# Designing a minibinder against a PaaI family thioesterase

A tyrosine stood out from the β-sheet of the target, a PaaI family thioesterase from Eubacteriales, close to a loop bearing arginine and lysine. The starting design was a helical minibinder of 78 residues that lay across this site. All structures and binding effects here were computed rather than measured, and may be mistaken.

Target sequence: MDYEKFKDYFNRKSNFSRSNGITVVKIDRGYAEVETTIEESSLNNMGSLHGGVFYTLADTAAGAASMSYGITSVTLDASVTYIKPGICGKIKAIAKEVSRGRKIGVYDVSIRDENEQLLAKCRFTMYIVGKKIEI

Starting binder: GLVDPENRLTDAELDEQAAQILALFRAKVPGFDGASFKQTRKFVRMLDDEGADVIALVRSATPETLNYMIEDIRALNR

In the starting model, the binder's Phe43, Met69 and Asp72 surrounded the target's Tyr127. Its Met46, Leu47 and Glu50, on helix 2, faced the target's Gly101–Ile104 segment, and its Leu57, on helix 3, rested on the target's Leu76. Every change below was made in the binder and compared with the current lead, the best design up to that point.

## The periphery and the face of helix 2

With Asp4Pro, predicted binding stayed about level with the starting design. Neither residue made steady contact with the target from this N-terminal loop. The binder's Glu50 stopped packing on the target's Arg102, at no evident cost, and the lead stayed the same.

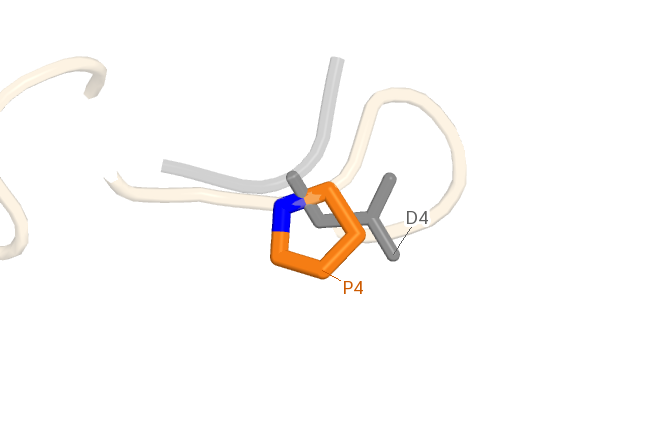
Asp4Pro, with the old side chain in gray and the new in orange; target residues, blue in these close-ups, are too distant to appear. These views use one predicted model apiece and draw its polar contacts as dashes; the description keeps to bonds found in a majority of the models.

Next to the current lead, the Glu64Gln variant was predicted to bind about equally well. This helix 4 position had no steady target contact with or without its charge, and the change was not kept.

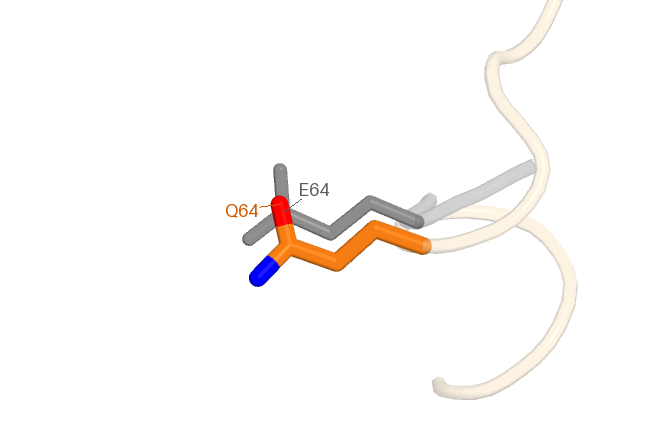
Glu64Gln, with no target residue near enough to draw.

The modelled grip of the Gln39Glu and Met46Phe variant was looser than before. Both positions lay in helix 2, but only 46 touched the target, where phenylalanine packed on Arg102 and Lys103 as methionine had. The binder's Glu50 lost its packing on Arg102. A rigid ring may have fitted less well than a flexible chain, though the added charge could also have mattered.

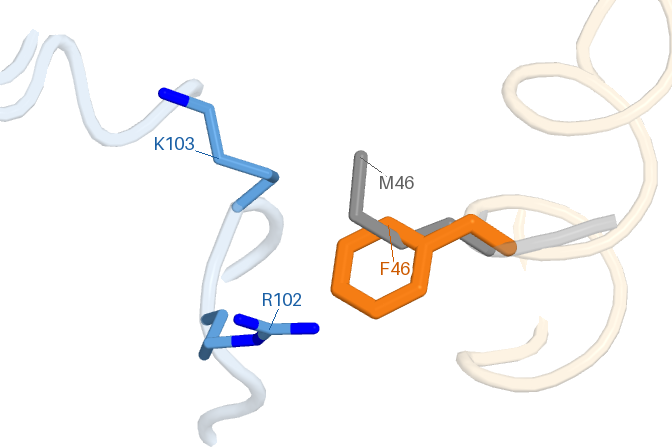
Met46Phe beside the target's Arg102 and Lys103.

Together, Phe43Tyr and Glu50Val were expected to weaken the complex greatly. No reliable pose emerged, so the new contacts could not be read. Previously, Phe43 had packed on the target's Tyr127, while Glu50 had hydrogen-bonded to the backbone of its Arg102, Lys103 and Ile104. Valine's side chain cannot make such bonds, which made it the likelier culprit, though the pairing left this unproven.

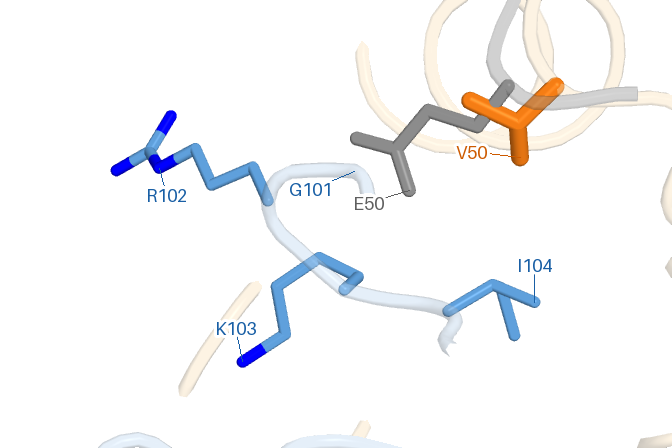
Glu50Val with the target's Gly101, Arg102, Lys103 and Ile104.

For the Leu57Ile and Tyr68Lys variant, expected binding was weaker than the current lead's. Isoleucine still packed on the target's Leu76, and lysine, on helix 4, kept tyrosine's contact with the target's Val129 and also reached Val74. A charged side chain may have suited those valines poorly, but the contacts did not single out either change.

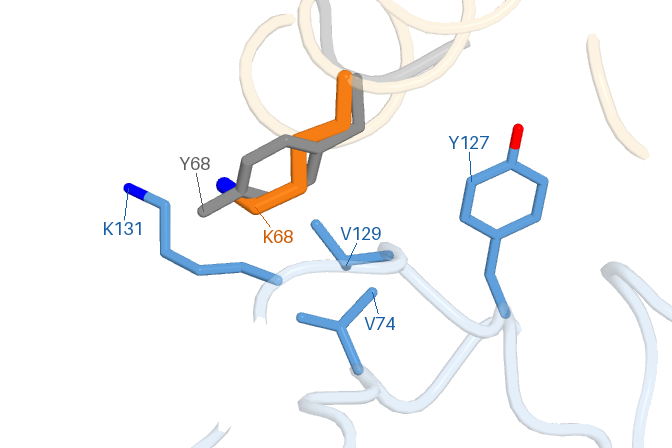
Tyr68Lys among the target's Val74, Tyr127, Val129 and Lys131.

Met46Tyr alone came out negative for computed binding. Methionine had packed on the target's Arg102 and Lys103, whereas tyrosine touched only Arg102. Both variants with a ring here had now fallen behind, suggesting that a flexible chain lay better along these long basic side chains.

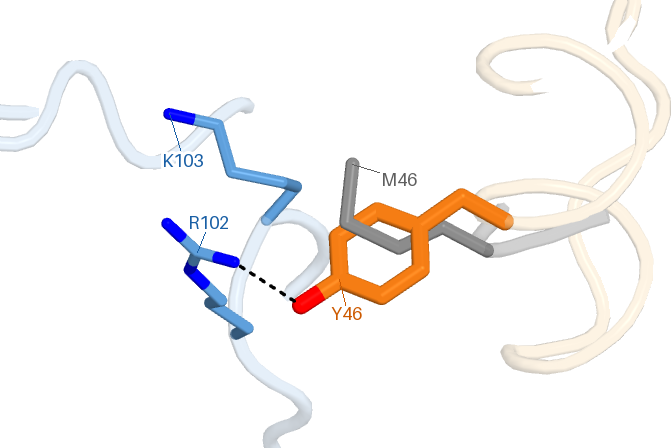
Met46Tyr next to the target's Arg102 and Lys103.

With Asp15Glu, predicted binding persisted essentially unchanged. Neither acid made steady contact with the target from helix 1, and the change was set aside.

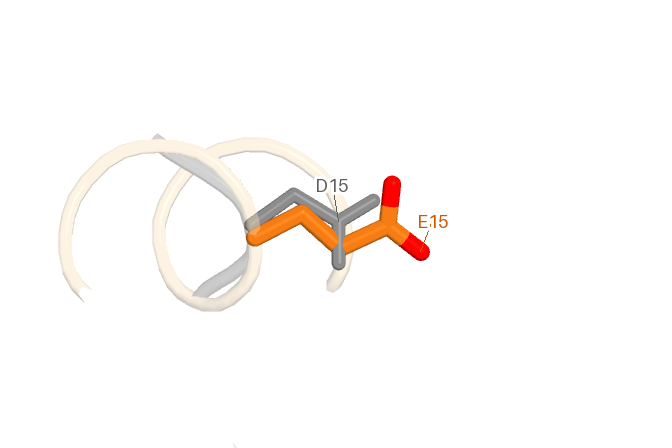
Asp15Glu, with no target residue within drawing distance.

Next to the current lead, still the starting design, the Leu2Tyr and Ala52Gly variant was predicted to bind worse. Leu2 had only grazed the target's Ser99, Arg100 and Gly101, while Ala52 had packed on its Ile104. Neither replacement held a steady contact. Losing alanine's methyl group and loosening its loop could explain the decline, but the two changes were not tested separately.

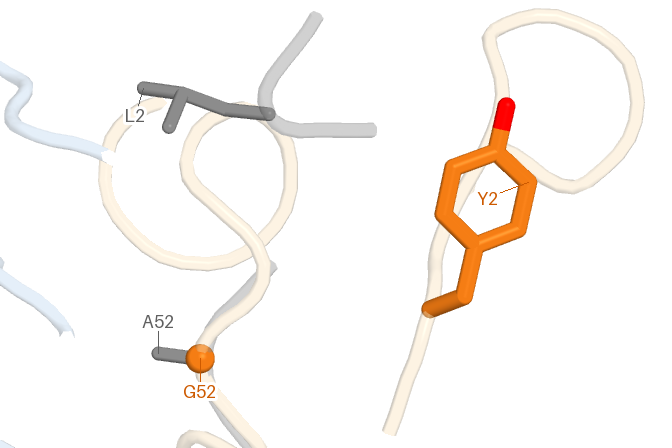
Leu2Tyr and Ala52Gly, with the old binder laid onto the new pose and no target residue close enough to show.

## The target's strands and the adjoining loop

The modelled grip of the Phe37Gln and Leu57Lys variant was tighter than before. Position 37, in helix 2, made no steady target contact in either form. Lys57 kept leucine's packing on the target's Leu76 and added packing and a salt bridge with its Asp77, while the binder's Asp72 gained packing on the target's Lys103. Lysine's hydrocarbon stem and charged tip plausibly suited this nonpolar and acidic pair, although a contribution from Gln37 could not be excluded. Both changes entered the lead.

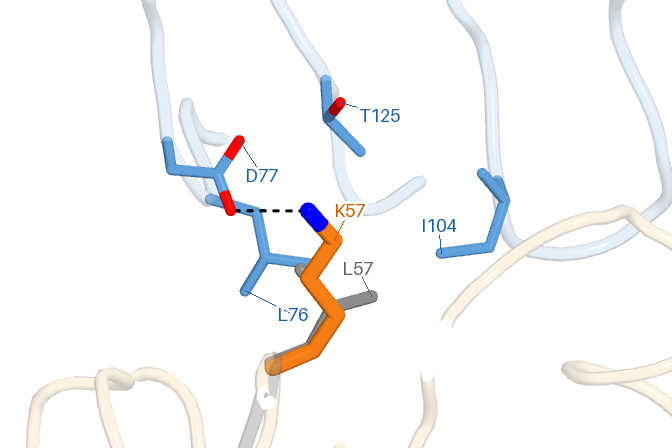
Leu57Lys with the target's Leu76, Asp77, Ile104 and Thr125.

Glu50Asp was expected to strengthen the complex. The shorter acid kept the hydrogen bonds to the target's Arg102–Ile104 backbone and the packing on Gly101 and Ile104, though not on Arg102 in this model. Elsewhere, the binder's Lys57 gained a hydrogen bond to the target's Thr125, Ser60 gained one to Asp77, and Thr65 met Tyr127, while Asp72 lost its packing on Lys103. A shorter anchor may have let the binder settle better against the sheet. This variant became the current lead.

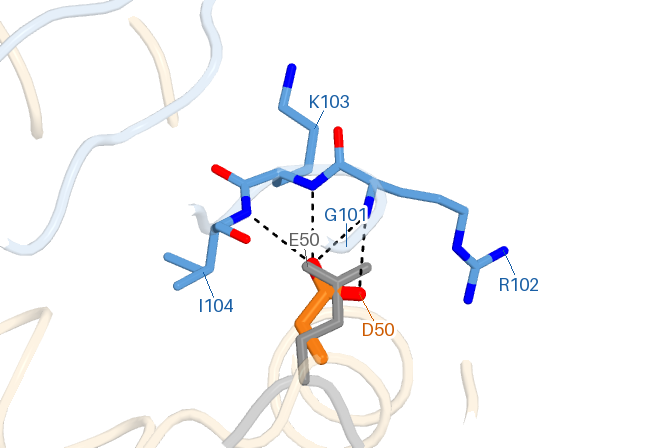
Glu50Asp against the target's Gly101, Arg102, Lys103 and Ile104.

For the Asp50Glu and Lys57Asp variant, expected binding was weaker than the current lead's. Glu50 kept the backbone bonds, but Asp57 put a negative charge near the target's Asp77 and lost the salt bridge and the hydrogen bond to Thr125. The binder's Ser60 also lost its bond to Asp77, and Thr65 left the target's Tyr127. Repulsion and the reversal of the preceding gain probably both contributed.

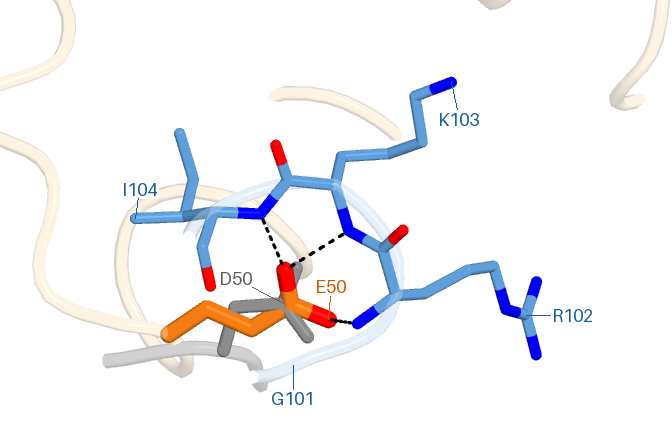
Asp50Glu with the target's Gly101, Arg102, Lys103 and Ile104.

Ser60Lys came out negative for computed binding. On helix 3, serine's hydrogen bond to the target's Asp77 gave way to a salt bridge. However, the binder's Lys57 stopped packing on Asp77, and its Leu47 lost the target's Ile104. A second lysine may have crowded an acid that already had a partner.

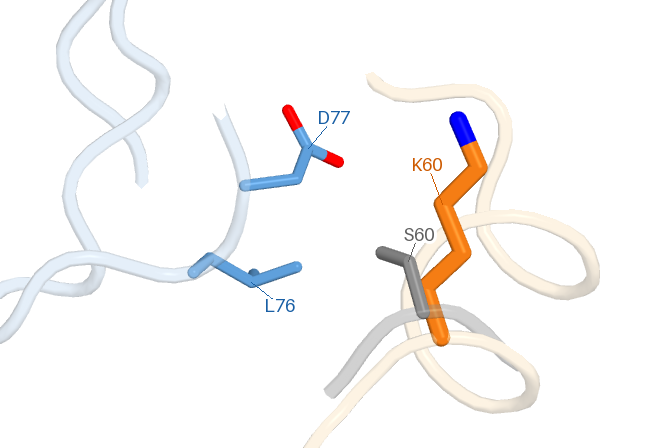
Ser60Lys near the target's Leu76 and Asp77.

## Around the target's Tyr127 and Leu76

With Phe43Tyr alone, predicted binding held about steady. The ring still packed on the target's Tyr127 and its hydroxyl added a hydrogen bond there, while the binder's Leu47 lost contact with the target's Ile104. The change was not kept. Its tolerance, albeit in a different lead, pointed further toward Glu50Val as the cause of the earlier large drop.

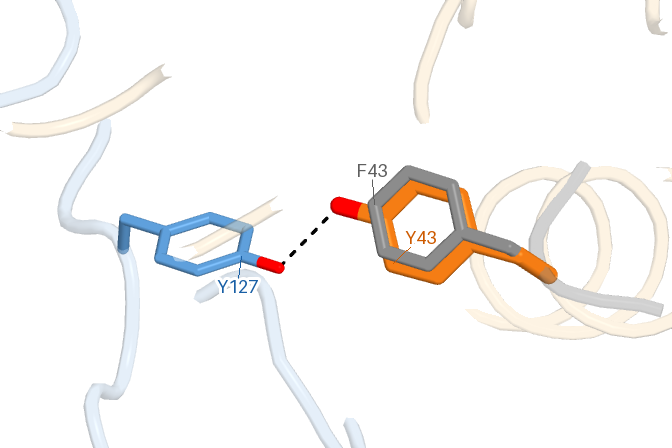
Phe43Tyr beside the target's Tyr127.

Next to the current lead, the Lys57Tyr and Tyr68Phe variant was predicted to bind far worse. Tyr57 kept the packing on the target's Leu76, Asp77 and Thr125 and the hydrogen bond to Thr125, but could form no salt bridge. Phe68 stayed on the target's Val74 and Val129 but lost Tyr127. The binder's Ser60 lost its bond to Asp77, and Thr65 its packing on Tyr127. Either change could have driven the decline.

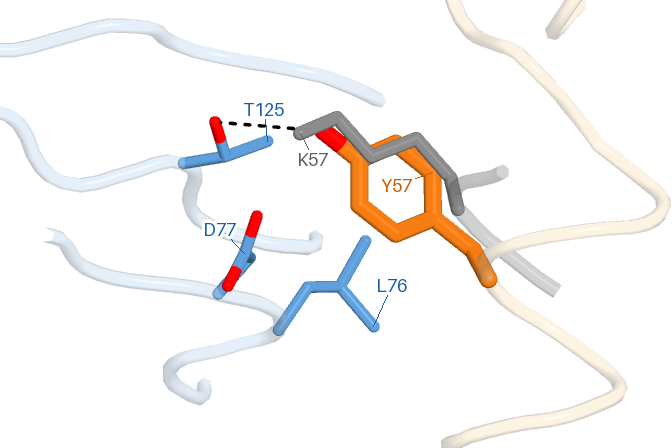
Lys57Tyr with the target's Leu76, Asp77 and Thr125.

The modelled grip of the Thr65Val variant was tighter than before. On helix 4, threonine had packed on the target's Tyr127, and valine reached Leu76 as well. Exchanging a hydroxyl for a methyl group preserved the branched shape and probably suited this nonpolar patch better. The change joined the lead.

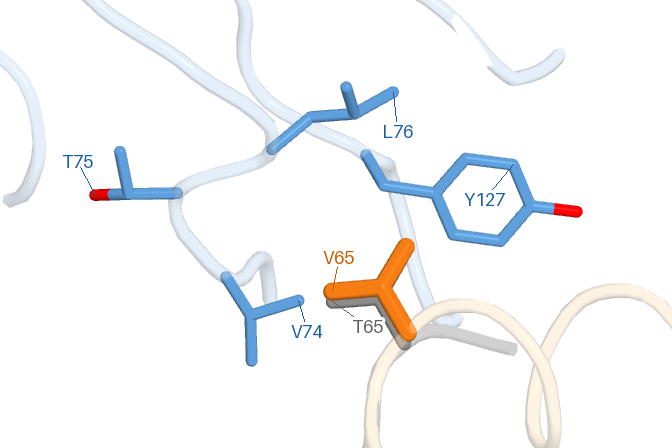
Thr65Val among the target's Val74, Thr75, Leu76 and Tyr127.

Lys57Arg was expected to weaken the complex greatly. Arginine retained the salt bridge to the target's Asp77, the hydrogen bond to Thr125, and packing on Leu76 and Thr125. It no longer packed on Asp77, however, and the binder's Ser60 lost contact with that residue altogether. The broad guanidinium group may have displaced the serine, suggesting that shape mattered here as well as charge.

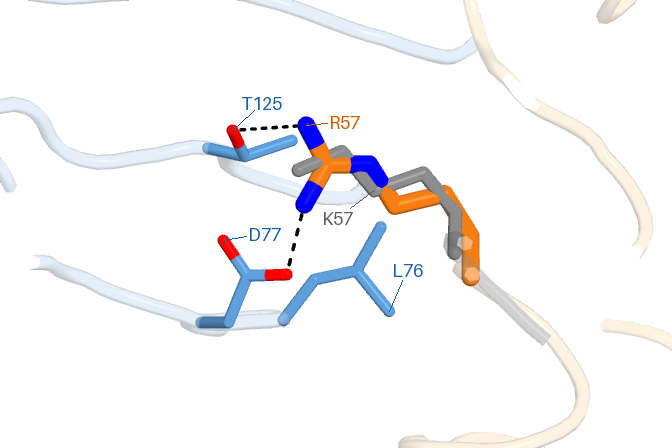
Lys57Arg with the target's Leu76, Asp77 and Thr125.

## The interface as a whole

The best design carried Phe37Gln, Glu50Asp, Leu57Lys and Thr65Val. It was predicted to bind far better than the starting design, with a confidently modelled interface.

Final binder: GLVDPENRLTDAELDEQAAQILALFRAKVPGFDGASQKQTRKFVRMLDDDGADVIAKVRSATPEVLNYMIEDIRALNR

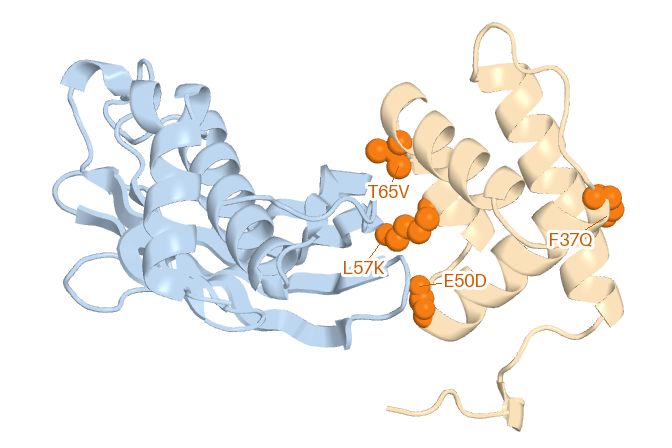
The whole final complex, with the target in pale blue, the binder in pale orange and side chains that differ from the start as orange spheres.

The predictions favored a short acid at binder position 50, bonded to the target's Arg102–Ile104 backbone, with flexible methionine at 46 alongside. At the target's Asp77, they favored lysine at 57 partnered by a small serine at 60. Around the target's Leu76 and Tyr127, they favored nonpolar valine at 65 and accepted either phenylalanine or tyrosine at 43. The binder's Tyr68 and Met69 completed that packing, and its Asp72 linked the target's Tyr127 and Lys103.

The clearest things to avoid, by these predictions, were tyrosine at 46, lysine at 60 and arginine at 57, even though the last two formed salt bridges. Paired changes also cast suspicion on valine at 50, glycine at 52, phenylalanine at 46, isoleucine, aspartate or tyrosine at 57, and replacement of Tyr68. Single changes away from the interface made little predicted difference.